Target, the bacterial ribosome-associated translation inhibitor RaiA: MMSIEVTVRHLDGAPGAKKYAEERAAKLMEMFPRVEHVHVILNVEKHRCIAEVVVQAKNHIHVEADETSDSLGNSMDVAFDRAEKQLRKLREKIQDHRVKPGEIEELKGL

Starting design, a 67-residue minibinder: NFNPEFKTEEMQEAFNKVVERFPEAIRNRRLTRSVIVDIKLFLEQRGLDEEEVEEVVAEIKRLAAAQ

Backbone model:
């Protein structure tokens, strides 16, 4: 399994969008070294562009974010921003020492 | 001197259609990464291959830079 996977639905392909998704996913993995896999799912239908970002990190941590709009680029940006925000919140819990010992071990995977 | 010469009439038509479809982004020099994704998708759906898409996008960027 590759660490970054991009699925484009309802088109034979969207090379530009695929390349951008790969770049944004790689940036996420740089910011959060414990992330092991990012799956980006792009769904393009006439007036509805959906981007889903599914992130898997060590210790069974799972983050999902999505956005729907009339712009694929916008949907991708918003979905990635939401995923990043979720990951930042998890990392902050470790730094604040407000989590229980078992939860701390899971969050250290971020 | 924004009179690009493209290899095919299809590329020229695609360029003109991008200018019609994304006028605010071009006029205001707002060709962000996400807007470029939308432009590329628009061109890909018109049947342009990757090399043709990159060539048209390069000319769109030059047009925007001249605004």
């Amino acid at each position: 399994m590759m660490s970054i996977e991009v699925t484009v639905r309802h088109l034979d392909g969207a090379p530009g969008a695929k390349k951008y998704a790969e770049e944004r996913a790689a940036k996420l993995m740089e910011m959060f070294p414990r992330v092991e896999h990012v799956h980006v799912i792009l769904n393009v239908e006439k007036h509805r562009c959906i981007a889903e970002v599914v992130v898997q990190a060590k210790n069974h941590i799972h983050v999902e974010a999505d956005e729907t709009s009339d712009s694929l680029g916008n949907s991708m940006d918003v979905a990635f921003d939401r995923a990043e925000k979720q990951l930042r919140k998890l990392r902050e819990k470790i730094q604040d020492h407000r989590v229980k010992p078992g939860e701390i071990e899971e969050l250290k995977g971020l | 001197n924004f009179n690009p010469e493209f290899k095919t009439e299809e590329m020229q038509e695609a360029f003109n259609k991008v200018v019609e479809r994304f006028p605010e982004a071009i006029r205001n020099r707002r060709l962000t990464r996400s807007v470029i994704v939308d432009i590329k998708l628009f061109l890909e759906q018109r049947g342009l291959d990757e090399e043709e898409v990159e060539e048209v996008v390069a000319e769109i960027k030059r047009l925007a830079a001249a605004q």

The site lies mainly on two target helices, one bearing P15, G16, A17, K19, Y20 and E23, the other L72, G73, N74, M76 and D77. Loop residues L11, A14 and S71 and strand residue V44 complete it, and the binder engages it through helix 3. All complexes here are modeled, so both structures and binding outcomes are predictions, not measurements. Replacements are always in the binder, and each design is compared with its parent, the best design so far.

The first design is R33K/L41F. In helix 3, R33 rests on target Y20 and forms a salt bridge with E23, while L41 touches target L72. The variant is predicted to bind about as well, and the parent stays. K33 keeps Y20 but loses the bridge and sits near the like-charged target K27; F41 reaches target L11, A14, V44 and L72. A loss and a gain may cancel, or neither may matter much.

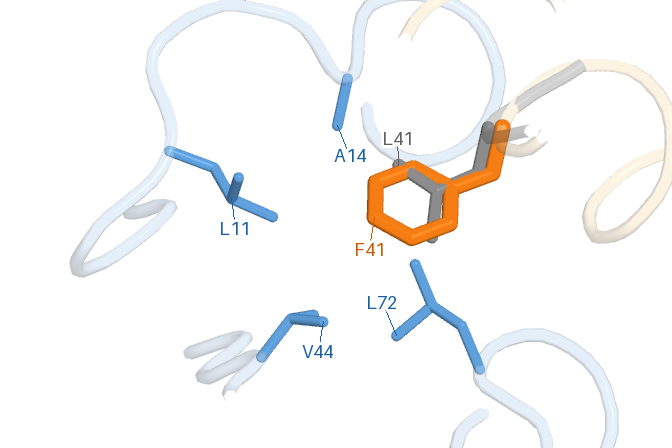
L41F beside target L11, A14, V44 and L72, with the old side chain gray, the new one orange and target residues blue. Only one of the repeated predictions is pictured each time, with dashes for its possible hydrogen bonds; the text counts only contacts that most of the models share.

V37A shortens a valine that lies against target A17, Y20 and G73. Predicted binding drops sharply. The variant has no reliable bound position, perhaps because a lone methyl group cannot fill the space between the two target helices.

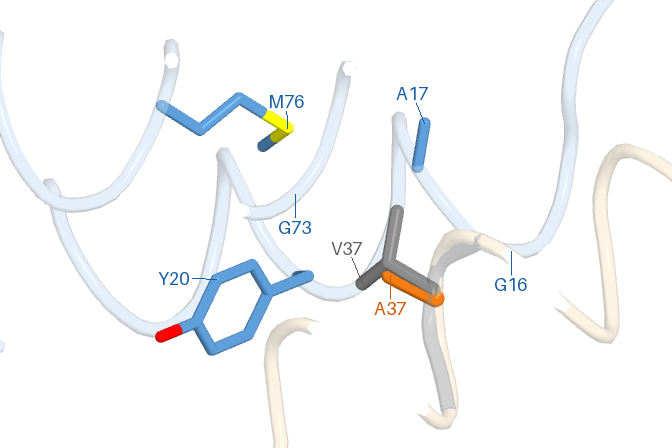
V37A overlaid on the parent's pose, near target A17, Y20 and G73.

D38G/E44R alters two acidic residues. D38 hydrogen-bonds to target S71 and the backbone of L72 and G73; E44 touches target A14 and P15 and hydrogen-bonds to the G16 backbone. The change seems to hurt modeled binding badly, and the docking becomes uncertain. Each carboxylate probably caps the start of a target helix by accepting bonds from exposed backbone NH groups, although the two losses cannot be separated here.

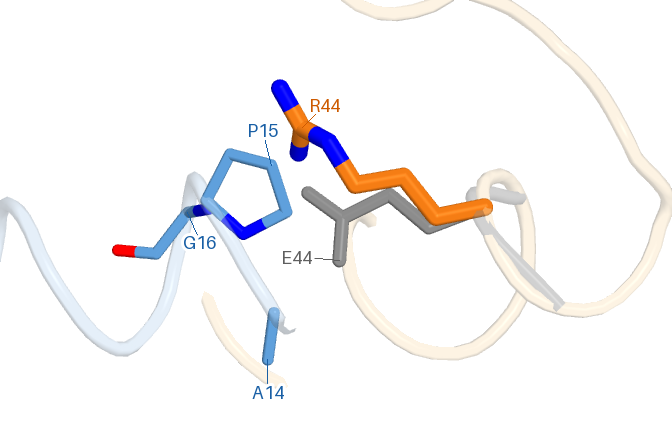
E44R overlaid on the parent's pose, near target A14, P15 and G16.

R33Y/E50D replaces the arginine that meets target Y20 and E23, along with a helix 4 glutamate that has no stable partner. With this pair, the binder's hold is expected to loosen greatly. No dependable complex emerges. Tyrosine may fit poorly beside target Y20, but E50D could also contribute.

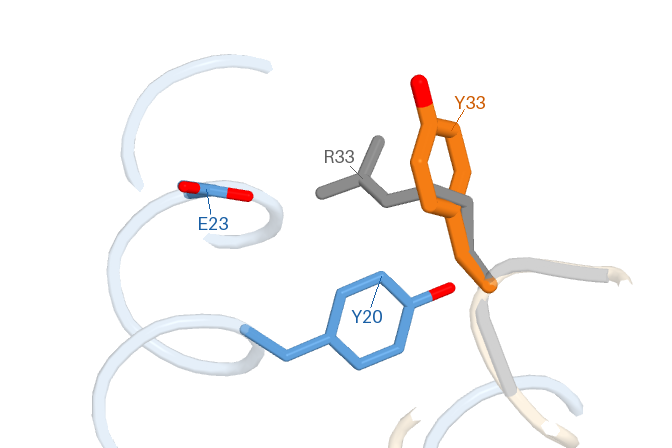
R33Y with target Y20 and E23.

K17R/R46S changes positions in helices 1 and 3, neither in steady contact with the target. The pair makes the binder superior in predicted binding, and this design becomes the parent. Neither new residue engages the target, so their contacts do not explain the gain. Binder E50 now forms a salt bridge with target K19, which may reflect an indirect effect.

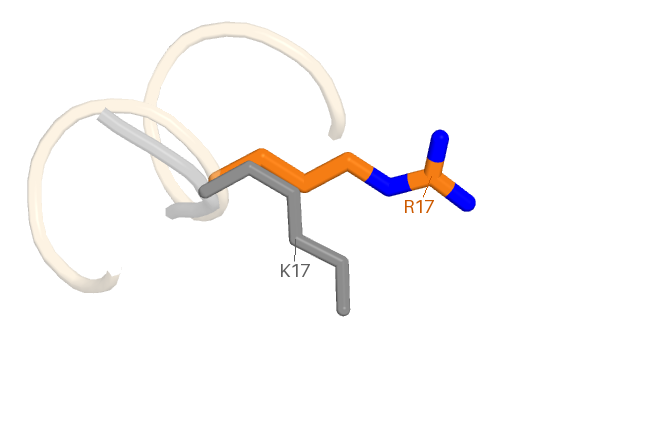
K17R, with no target residue near enough to draw.

E50M exchanges that bridging glutamate for an uncharged side chain. The interface is predicted to become weaker. M50 finds no lasting contact, and losing the attraction to target K19 is the likely cost.

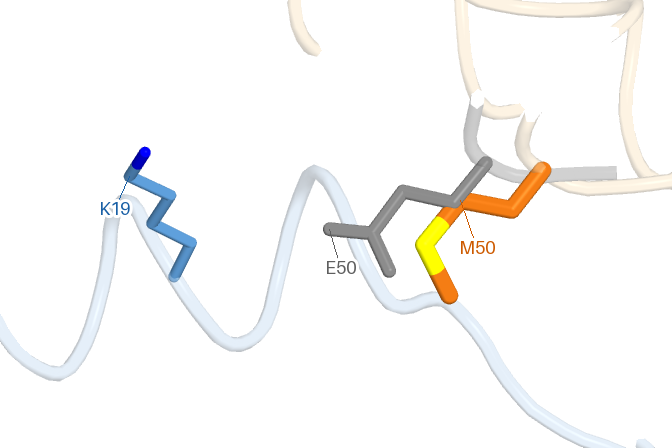
E50M with target K19.

E44N acts on the glutamate that meets target A14, P15 and the G16 backbone. The variant is predicted to bind far worse. N44 touches only P15, and its neighbors shift: binder V37 trades target G73 for L72, binder K40 trades target G16 for P15, and binder S34 picks up target Y20. A shorter, neutral amide apparently cannot maintain the backbone hydrogen bond.

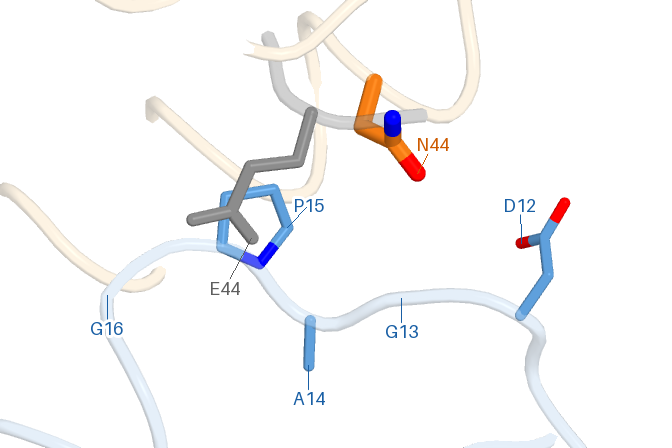
E44N beside the target segment from D12 to G16.

V37L enlarges the side chain seated on target A17, Y20 and G73. Computed binding falls steeply, and the binder cannot be placed with confidence. Together with V37A, this suggests a closely fitted space that suits the size and branching of valine.

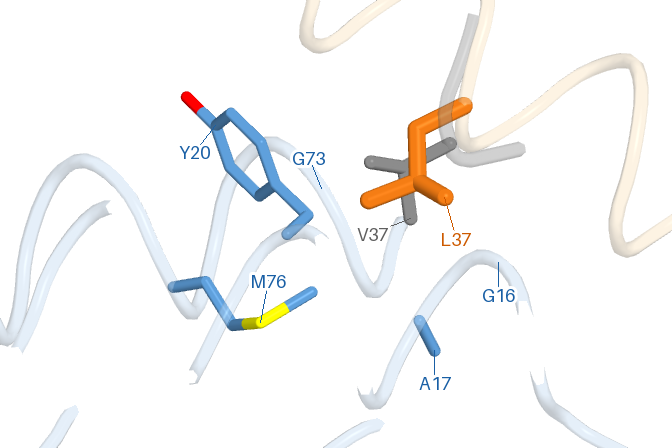
V37L among target G16, A17, Y20, G73 and M76.

E44K reverses the charge facing target A14, P15 and G16. In the model, the change appears very damaging to binding. K44 retains only P15, binder V37 loses target G73, and binder K40 moves from target G16 to P15. Lysine has length but cannot accept a backbone hydrogen bond, which supports a capping role for glutamate.

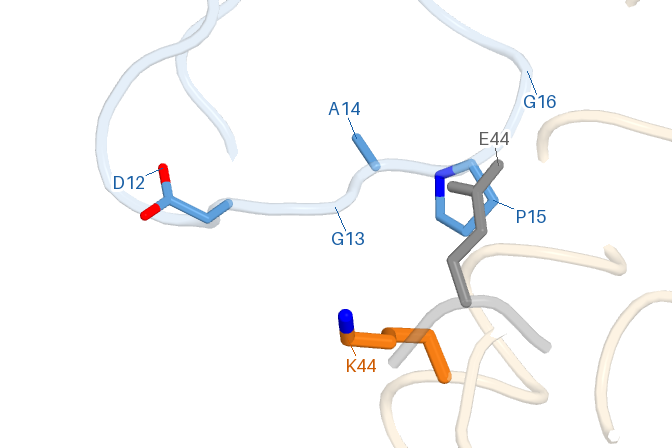
E44K beside the target segment from D12 to G16.

L41N/E50D replaces the leucine on target L72 and shortens the glutamate paired with target K19. With both present, the predicted hold loosens severely. No trustworthy pose remains. Asparagine is probably too polar for the patch around L72, though E50D, again not isolated, may share the blame.

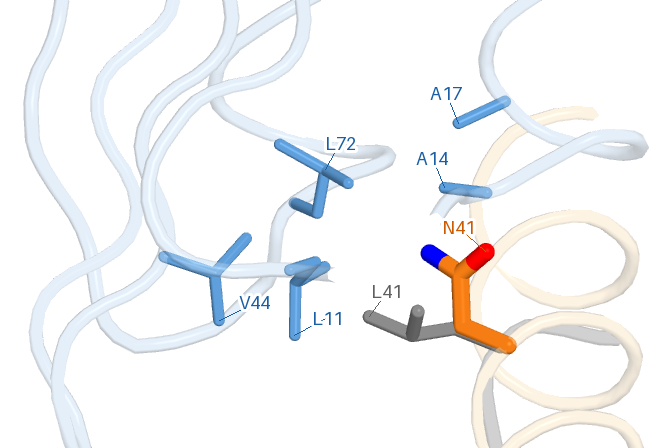
L41N overlaid on the parent's pose, near target L11, A14, V44 and L72.

L41Q/E44T changes the same leucine on target L72 and the glutamate bonded to target G16. The result is computed to be far inferior to the parent, with its placement unresolved. Glutamine brings polarity to a nonpolar patch, and threonine is probably too short to cap the helix; either could account for the loss.

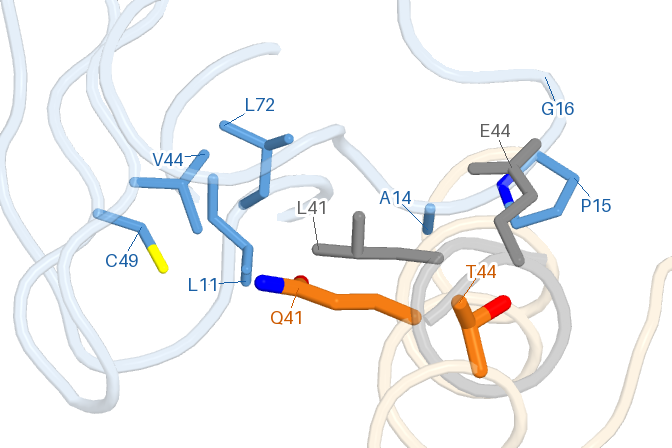
L41Q/E44T with target L11, A14, P15, G16, V44 and L72.

S34N/V37N replaces a serine that touches target G73 and the valine on target A17, Y20 and G73. The modeled interface becomes much weaker. No clear binding mode survives. A polar amide at the size-sensitive position 37 is a plausible cause, but the share due to S34N is unknown.

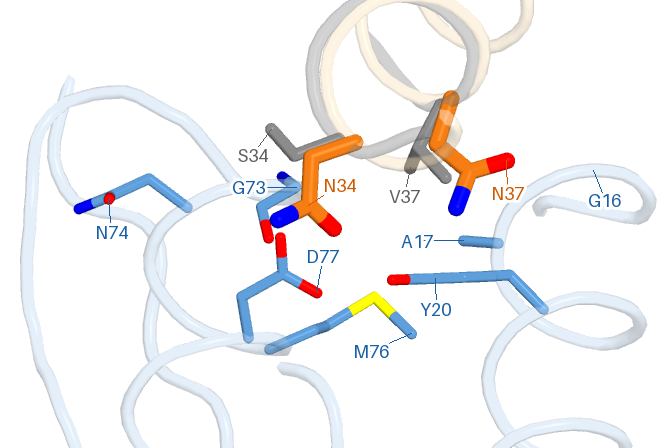
S34N/V37N overlaid on the parent's pose, near target A17, Y20, G73 and D77.

K40Q removes the charge from a helix 3 residue lying against target G16. The variant is predicted to bind better and becomes the parent, with K17R/R46S carried along. Q40 touches the same glycine, so the contacts alone give no reason. A neutral side chain may sit more comfortably near the partial positive charge at the start of the target helix.

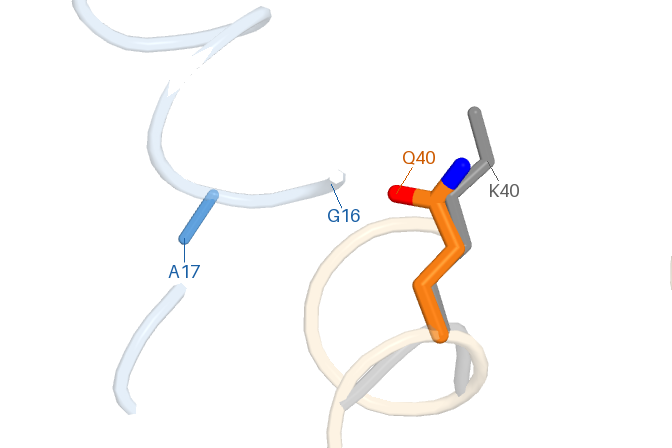
K40Q with target G16 and A17.

N1S/L41F changes the binder's first residue, which has no steady target contact, and the leucine on target L72. Predicted binding stays about level, and the parent is retained. S1 remains unengaged, while F41 adds target L11, A14 and V44 without evident benefit.

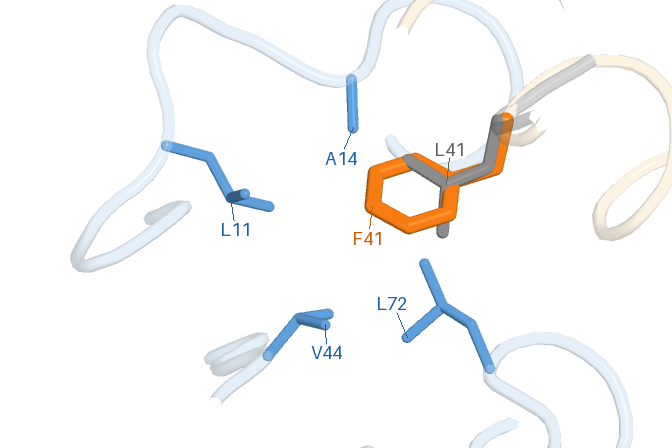
L41F of the N1S/L41F design, with target L11, A14, V44 and L72.

L41F alone isolates the replacement facing target L72. It seems to do essentially nothing to computed binding and is not kept. The ring again spans target L11, A14, V44 and L72, which suggests that leucine already supplies what this patch rewards. More contacts need not mean a better design.

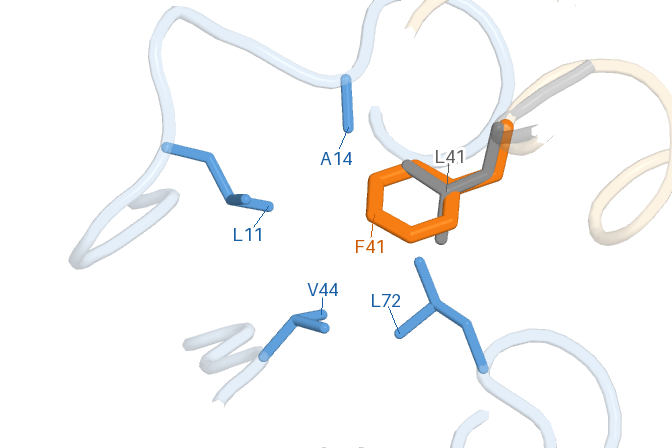
L41F with target L11, A14, V44 and L72.

V35I adds a carbon at a helix 3 position without a steady target partner. The binder's hold is expected to remain about the same, and the parent stands. I35 also stays clear of the target, which probably explains the tolerance.

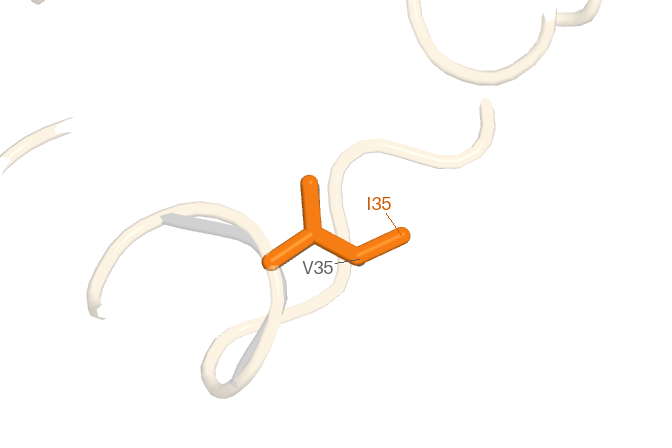
V35I, with no target residue near enough to draw.

S34D replaces a serine that, in this parent, touches target G73 and hydrogen-bonds to D77. It makes the binder far inferior in predicted binding. The complex is no longer well defined, plausibly because a hydrogen-bond donor has become a carboxylate that repels target D77.

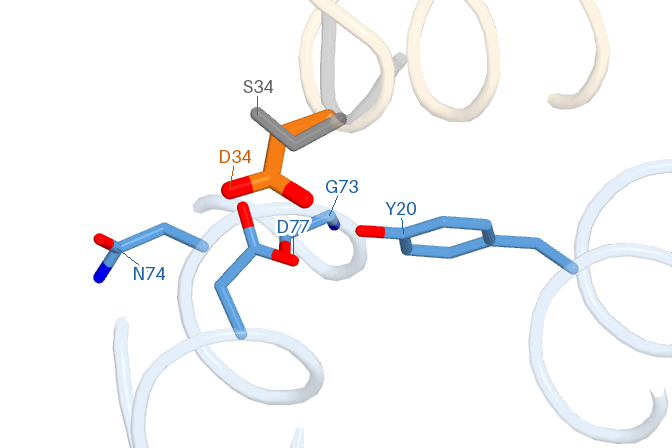
S34D overlaid on the parent's pose, near target Y20, G73, N74 and D77.

R29G/L41F changes a loop arginine with no stable target contact and the leucine on target L72. The predicted interface becomes neither clearly stronger nor weaker, so neither replacement is adopted. G29 has no steady partner, and F41 covers target L11, A14, V44 and L72 as before. Since L41F alone is neutral, the arginine appears dispensable.

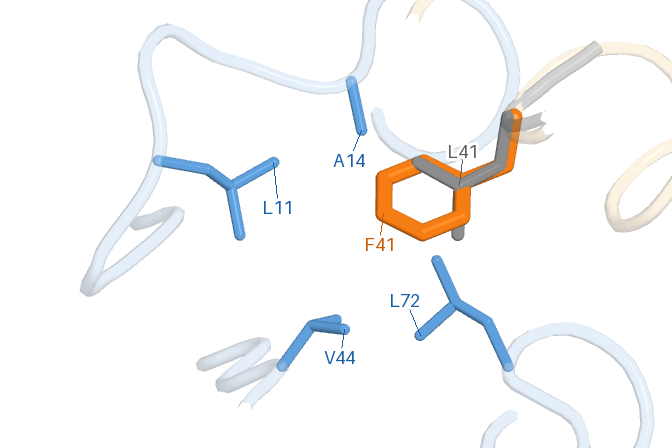
L41F of the R29G/L41F design, with target L11, A14, V44 and L72.

L41W/E50M replaces the leucine on target L72 and the glutamate that, in this parent, rests on target P15. The variant is predicted to bind far worse. W41 meets target H10, A14 and V44 but loses L72, while M50 keeps P15. Tryptophan may be too bulky to seat against L72, although E50M, unfavorable by itself in an earlier parent, may add to the loss.

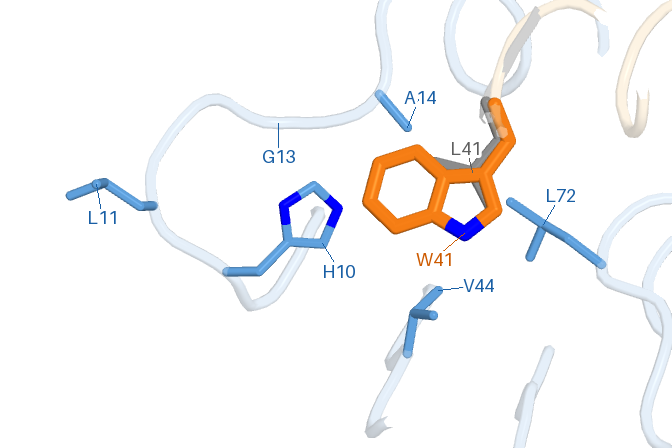
L41W with target H10, L11, A14, V44 and L72.

The best design overall is K17R/K40Q/R46S, which has a confidently modeled interface and is predicted to bind far better than the starting design.

Final sequence: NFNPEFKTEEMQEAFNRVVERFPEAIRNRRLTRSVIVDIQLFLEQSGLDEEEVEEVVAEIKRLAAAQ

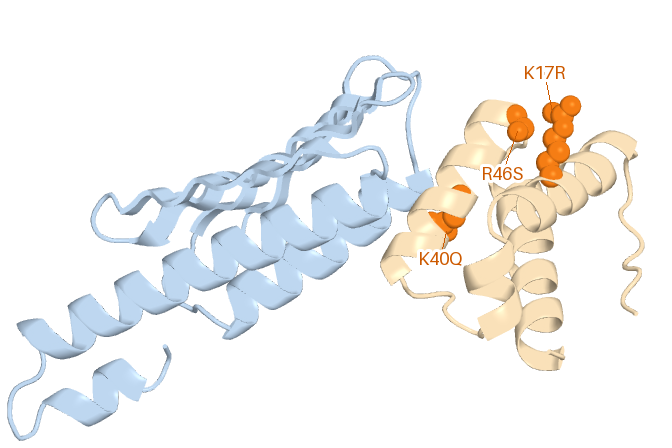
The final complex, with the target pale blue, the binder pale orange and the side chains of K17R/K40Q/R46S as orange spheres.

For this target, the predictions favor a binder helix with a nonpolar center and two acidic anchors. The center calls for valine at binder position 37, against target A17, Y20 and G73, and leucine or phenylalanine at 41, against target L72. The anchors are binder D38 and E44, which bond to backbone at the starts of the two target helices; only E44 is tested by itself. Around them, the favored binder has serine at 34 facing target D77, arginine at 33 by target Y20 and E23, neutral glutamine at 40, and glutamate at 50 near target P15 and K19. It also carries K17R/R46S, whose benefit is established only as a pair.

The predictions disfavor shrinking or enlarging binder V37, exchanging E44 for a shorter or positive residue, placing an acid at 34 and putting methionine at 50. Polar residues at 37 or 41, tryptophan at 41, tyrosine at 33 and glycine at 38 also look best avoided, although each appears only alongside another replacement.